# Reshaping a nanobody against an Amycolatopsis DUF3558 protein

Our target is a DUF3558 domain-containing protein from Amycolatopsis. The site is a set of largely polar strands, bordered by loops and helices that offer hydrophobic side chains.

Here is the target: MLAPKVSQPLTNTAPYVTDPCSALPISEIEKVGGKVKGTSIAESIVGKSCQWTFDGSTGNVSGGFYAGNKRGLNSLYLENQAGRLSTFQPHAPVEGYPAVVYSAGDEGAGSCALAVGVRDDLTYTVNTQLRTGNPALADPCKMAEQIAAAEITRLKAAS

Here is our starting nanobody: QVQLQESGGGLVQAGGSLRLSCAASGRTFSILAMGWFRQAPGKEREFVAAVLRSSGITYNADSVKGRFTISRDNAKNTVSLQMNSLKPEDTAVYYCAAATRKMGLFYFFNYWGQGTQVTVSS

Folding the sequences together gives this model.
Amino acid sequence: MLAPKVSQPLTNTAPYVTDPCSALPISEIEKVGGKVKGTSIAESIVGKSCQWTFDGSTGNVSGGFYAGNKRGLNSLYLENQAGRLSTFQPHAPVEGYPAVVYSAGDEGAGSCALAVGVRDDLTYTVNTQLRTGNPALADPCKMAEQIAAAEITRLKAAS
Amino acid sequence: QVQLQESGGGLVQAGGSLRLSCAASGRTFSILAMGWFRQAPGKEREFVAAVLRSSGITYNADSVKGRFTISRDNAKNTVSLQMNSLKPEDTAVYYCAAATRKMGLFYFFNYWGQGTQVTVSS
């Protein structure tokens, strides 16, 4: 295992794996990205995400627990070892959990992908796609960090 | 603006094989990946397999690795799923899906077929 072990695994993630839009109230997203026009659920190879779309065509952000990825953060370490990532940056811990910022090589200025290892077999992953007019455009990874921190804080408080 | 049509479902004995096919039409140039999901009654839809249009790289869920093989024919805009060593727990409606969007490393499937039933009897 190349990724750091998660010393205090989150245990109350199951409802938000299947209903990721319930993991955070829209007000938490609006604090960092401006008014939300709508939400939707996105399906991927590794699980479900909530996509929050910002008003004024200023972009979107998504967040989800990637339960289909049973290797957690280690999948990104393995992808980096295999040379399949354009960038791979271990990030300072998010609420005490190990994290990585990464890209596949098609990232625009408003894009950031941040994965936070909440268990050895599970990440909470935030993806931004911000456009002109979004208040977070200058630092999309800060937005991703803030959203991940908000989710982890809520789960810690509920446990 | 992408339409997907599955075929090849049916009833098969445990240990048997089945081949699913999916044809894409419409704005097929926008497709980045095609794949298969499945849903058993009362369960969440789950990922089965996917293939990237450009590179041909494939992904398989752990539950089907070594038994299911996804393949593509870009000229015909089709994908197929060869299902071998079938088990009763593979019984589900199988959905073809296409992704026209990518976020980071992951493809988001935003077009779906109607589904085809696969039933594996013991």

Every structure and binding change you'll meet is computed, not measured. Numbering runs sequentially along each chain, without an antibody scheme. Each variant makes replacements in the nanobody, starting from the best design so far, and only improvements carry forward.

## 1. Arg101Lys, Tyr107Trp, Phe109Arg

We begin in CDR3, the third binding loop. Arg101 hydrogen-bonds to target Gln51, and Tyr107 grazes target Glu43, Ser44 and Ile45. Phe109 pairs backbones with that Glu43 and rests on the other two.

I'd call this variant a predicted loser for binding. It has no reliable placement, so I can only suspect that charged arginine suits Ile45 poorly.

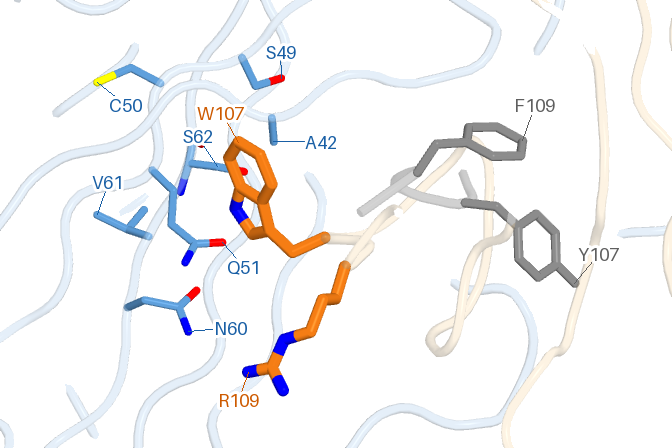
Tyr107Trp and Phe109Arg, laid onto the earlier pose, with old side chains gray, new ones orange, and target residues including Ser49, Gln51 and Asn60 blue. Throughout, dashed lines are the polar contacts of just the one model drawn; only those that persist from model to model count as bonds in the text.

## 2. Tyr59Phe, Leu105Gln

Tyr59, in CDR2, lies against target Ile45, while Leu105 meets target Leu76 and Leu85.

For this variant, the predicted strength of binding shrinks. The new contacts are uncertain, but a polar amide is plausibly a poor partner for two leucines.

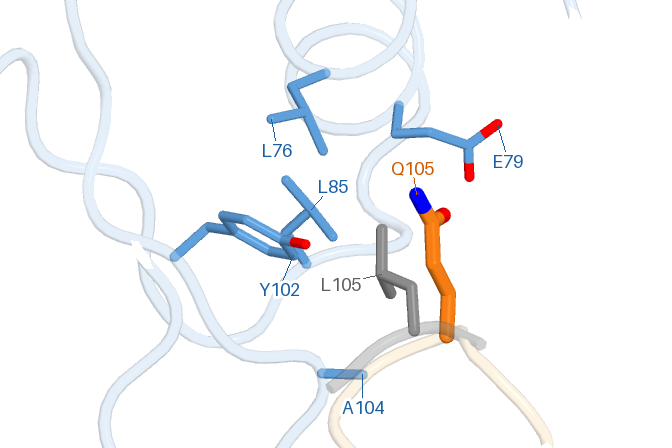
Leu105Gln with target Leu76, Glu79 and Leu85.

## 3. Phe106Arg, Phe109Tyr

Phe106 sits against target Val46 and Tyr66, and Phe109 covers target Ser44 and Ile45.

Computationally, this variant binds less favorably than the best design so far. No dependable arrangement emerges. Perhaps adding a charge and a hydroxyl makes these positions harder to bury.

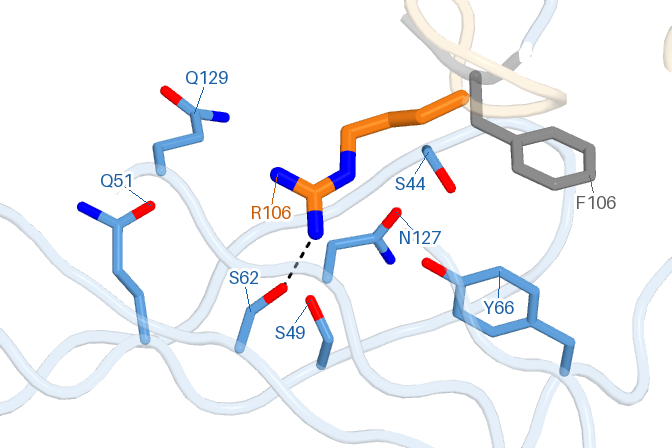
Phe106Arg with target Ser44, Tyr66 and Asn127.

## 4. Ala50Leu, Phe108Tyr

Ala50, in CDR2, touches target Ile45, and Phe108 leans on target Ser44.

Should these replacements be adopted, we expect the target to be held more weakly. Both side chains grow, so crowding is possible, though the geometry is unresolved.

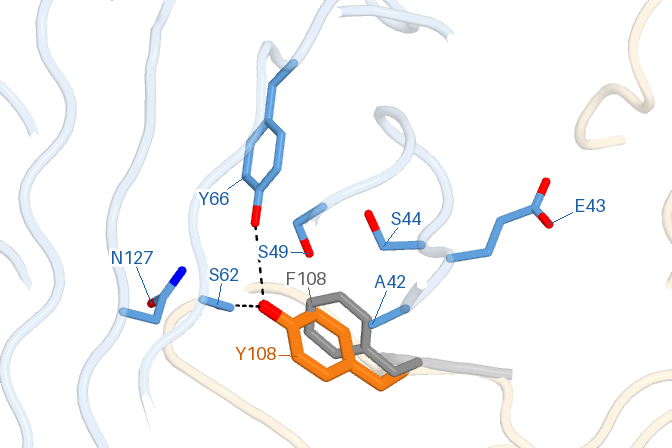
Phe108Tyr with target Ala42, Ser44 and Ser49.

## 5. Tyr59Asp, Leu105Ile, Phe109Leu

Tyr59 and Phe109 share target Ile45, while Leu105 contacts target Leu76 and Leu85.

With these replacements present, modelled binding appears diminished. I can't trust any new contacts, but taking two rings from around Ile45 may leave it poorly covered.

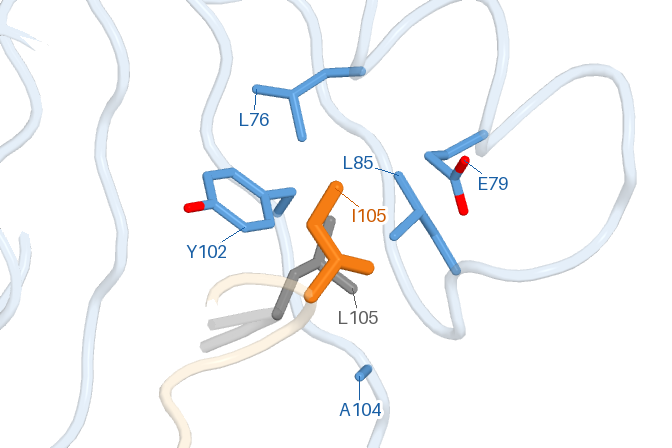
Leu105Ile with target Leu76, Leu85 and Tyr102.

## 6. Tyr59Thr, Gly104Lys, Phe106Leu

Gly104 just brushes target Ala104 and Glu107. Tyr59 meets target Ile45, and Phe106 meets target Val46 and Tyr66.

When these replacements enter the best design so far, predicted binding is weakened. The nanobody finds no clear seat. One possibility is that lysine needs room that glycine does not.

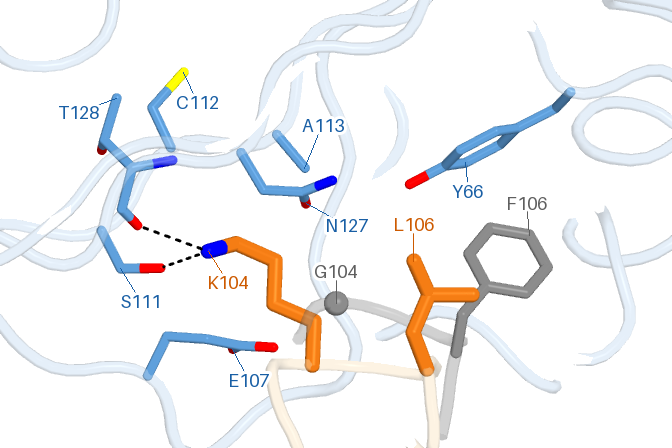
Gly104Lys and Phe106Leu with target Tyr66, Glu107 and Asn127.

## 7. Tyr59Gly, Leu105Phe, Phe109Tyr

We return to Tyr59 and Phe109 on target Ile45, and Leu105 on the target's leucine pair.

I'd call this combination a loser for predicted binding. Glycine leaves no side chain to cover Ile45, but without a credible complex I can't single it out.

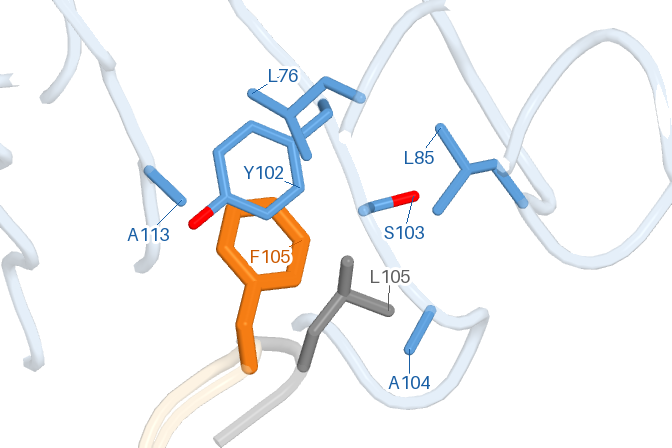
Leu105Phe, laid onto the earlier pose, with target Leu76, Leu85 and Tyr102.

## 8. Arg101Val, Phe106Leu, Tyr107Leu

Arg101 bonds to target Gln51, Phe106 contacts target Val46 and Tyr66, and Tyr107 skims target Glu43 through Ile45.

For this variant, the predicted strength of binding roughly persists, and we keep the starting design. Its placement is uncertain, so contacts explain nothing here, though these positions may have some latitude.

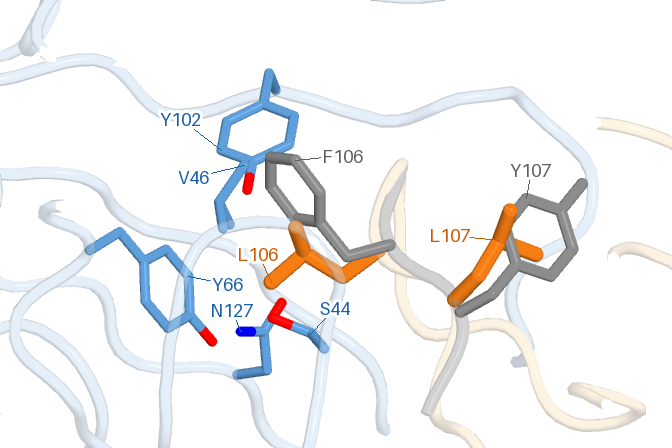
Phe106Leu and Tyr107Leu with target Ser44, Val46 and Tyr66.

## 9. Tyr59Phe, Leu105Val

Tyr59, on target Ile45, gives up its hydroxyl, and Leu105, on target Leu76 and Leu85, shortens by one carbon.

Computationally, binding compares unfavorably with the best design so far. With no firm structure, I can only suggest that valine falls short, or that the hydroxyl matters.

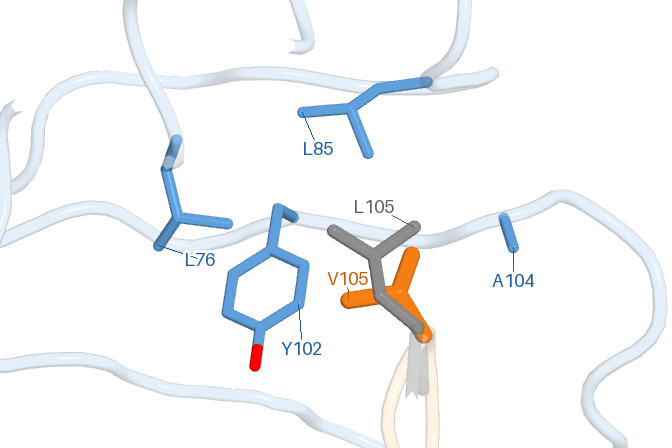
Leu105Val with target Leu76, Leu85 and Ala104.

## 10. Met103Pro, Tyr107Ser

Met103 lies across target Asn127 and Gln129, while Tyr107 lightly touches target Glu43 through Ile45.

Should this pair be adopted, the target is predicted to be held far more tightly, so we carry both forward.

Pro103 only grazes target Ala104, and Ser107 stays peripheral, but the nanobody shifts. Its framework Glu44 and Arg45 form salt bridges with target Lys48 and Glu43, respectively, and its Leu105 trades target Leu85 for Ile45. Proline may stiffen the loop, or the smaller serine may let it settle.

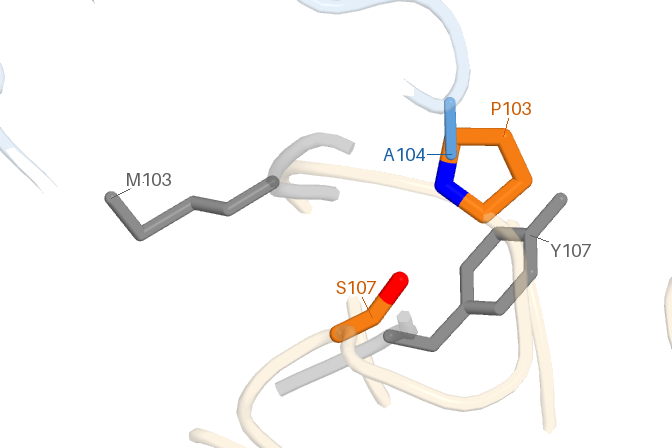
Met103Pro and Tyr107Ser with target Ala104, the old binder laid onto the new pose.

## 11. Phe106Tyr, Ser107Pro

Phe106 now contacts target Val46, Tyr66, Leu76, Glu79 and Tyr102. Ser107 brushes target Glu43 through Ile45.

In the presence of these replacements, modelled binding appears enhanced, and both stay.

The nanobody moves again, putting Tyr106 on target Ile45 and Val46, while Pro107 makes little contact. Pro103 reaches target Gln129, and Leu105 leaves target Ile45 and Val46 to regain Leu85. Binder Ala50 also loses Ile45. Since position 106 touches less, I suspect the benefit lies in loop shape.

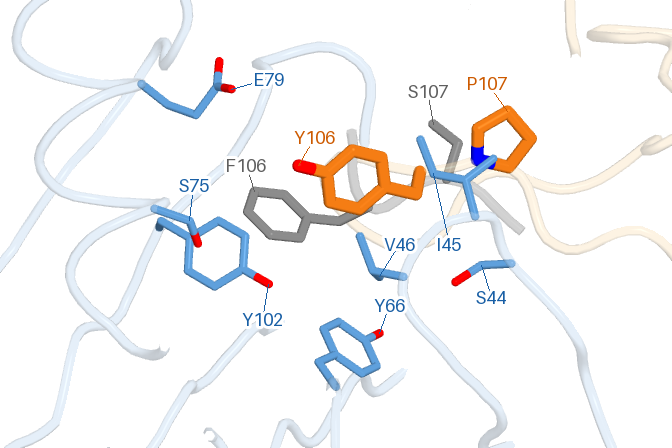
Phe106Tyr and Ser107Pro with target Ile45, Val46 and Tyr66.

## 12. Tyr59Trp, Leu105Asn

Tyr59 still rests on target Ile45, and Leu105 on target Leu85.

When we introduce this pair, computed binding is weakened. Trp59 keeps Ile45, but Asn105 meets target Ala104 instead of Leu85, and Pro103 loses target Gln129. Giving up a hydrophobic contact is a likely cost.

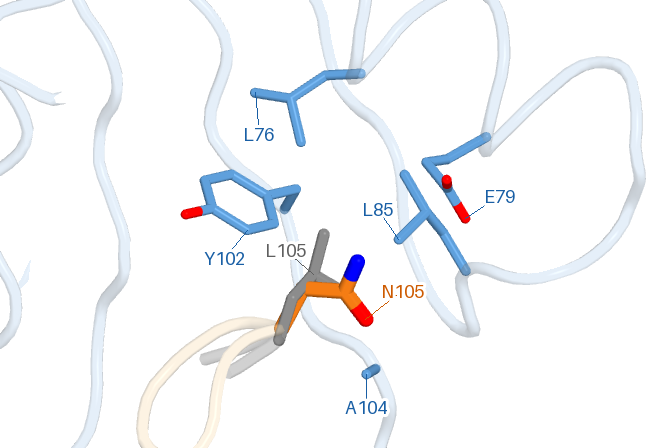
Leu105Asn with target Leu85, Tyr102 and Ala104.

## 13. Gly104Phe, Phe109Lys

Gly104 sits lightly against target Ala104, Glu107 and Asn127. Phe109 makes its backbone hydrogen bond with target Glu43.

I'd call this variant a heavy loser for predicted binding. No convincing complex results. A ring may not fit where glycine sits, and lysine, although it has the same backbone, may support the pairing poorly.

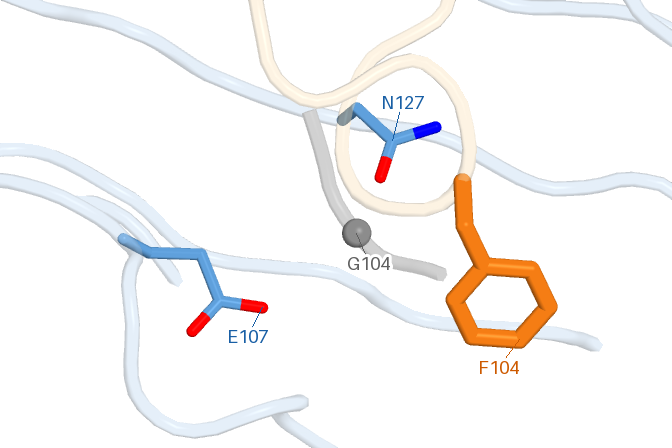
Gly104Phe, laid onto the earlier pose, with target Glu107 and Asn127.

## 14. Tyr106Val, Pro107Tyr, Asn110Asp

Tyr106 lies on target Ile45 and Val46, Pro107 skims target Glu43 and Ser44, and Asn110 has no lasting target contact.

For this variant, the predicted strength of binding grows greatly, and all three replacements carry forward.

Val106 meets target Tyr66, while the restored Tyr107 and Ala50 both engage target Ile45. Binder Arg45 presses against target Glu43 and gains a backbone hydrogen bond to target Lys48, though binder Glu44 loses its salt bridge. Perhaps the smaller valine lets tyrosine close around Ile45. Asp110 has no steady partner, so contacts don't explain its role.

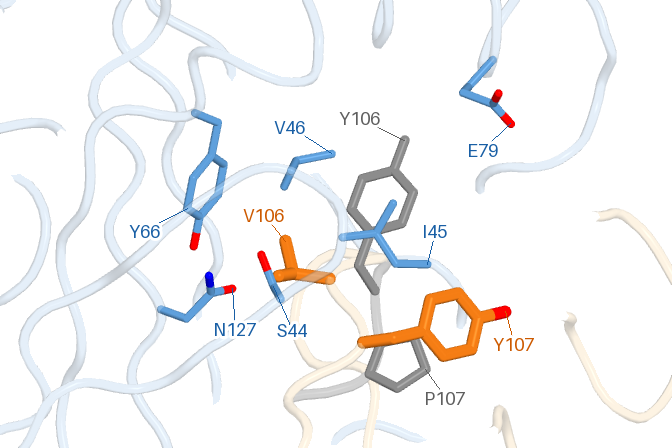
Tyr106Val and Pro107Tyr with target Ile45, Val46 and Tyr66.

## 15. Arg101Tyr, Leu105Ile

Arg101 now hydrogen-bonds to target Gln51 and Gln129, and Leu105 touches target Leu85 and Ala104.

Computationally, this variant binds far less favorably than the best design so far.

Tyr101 rests on Gln129 without either bond. Ile105 keeps leucine's partners and adds target Tyr102, and Phe108 gains target Ser49. However, binder Phe37 and Arg45 lose their packing against target Glu43, and Arg45 its bond to target Lys48. These losses probably outweigh the added packing. Since Arg101Val is tolerated in variant 8, arginine's value may depend on this pose.

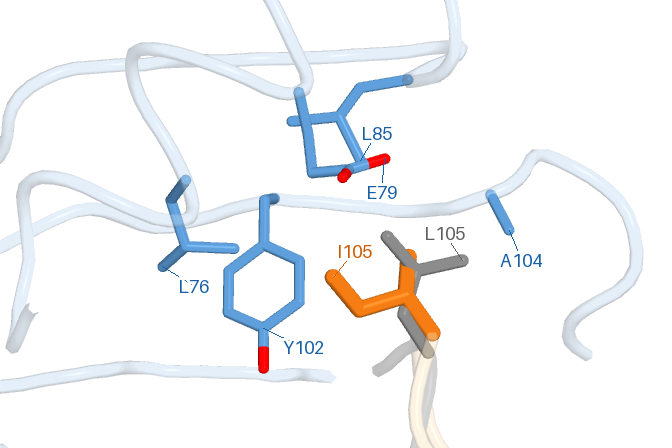
Leu105Ile with target Leu85, Tyr102 and Ala104.

## What this target wants

The overall best is variant 14, predicted to bind far better than the start, with a confidently modelled interface. Its net replacements are Met103Pro, Phe106Val and Asn110Asp.

Here is its sequence: QVQLQESGGGLVQAGGSLRLSCAASGRTFSILAMGWFRQAPGKEREFVAAVLRSSGITYNADSVKGRFTISRDNAKNTVSLQMNSLKPEDTAVYYCAAATRKPGLVYFFDYWGQGTQVTVSS

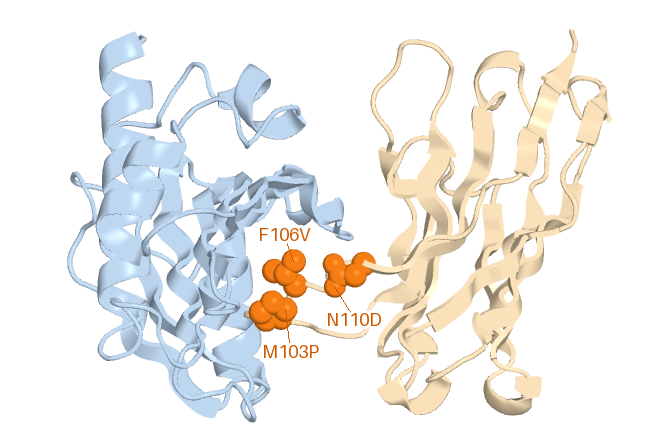
The final complex, with the target pale blue, the binder pale orange and side chains that differ from the start as orange spheres.

Every variant combines replacements, so take my advice on single positions as inference. The predictions favor enclosing target Ile45 with the binder's aromatic Phe47, Tyr59, Tyr107 and Phe109, plus a small Ala50. Nearby, Phe108 covers target Ala42 and Ser44, while target Glu43 pairs with Phe109's backbone and meets framework Phe37, Arg45 and Trp112. Binder Asp62 adds a salt bridge to target Lys70.

Within CDR3, they favor a hydrogen-bonding Arg101 for target Gln51 and Gln129, a rigid Pro103, and Gly104, whose backbone bonds to target Tyr102 and Asn127. Hydrophobic Leu105 suits target Leu85, and compact Val106 suits target Tyr66, although positions 106 and 107 accept several combinations.

Finally, the predictions argue against adding bulk at binder position 104, putting charge at 106 or 109, and replacing Tyr59, Leu105 or Phe109, even with close relatives.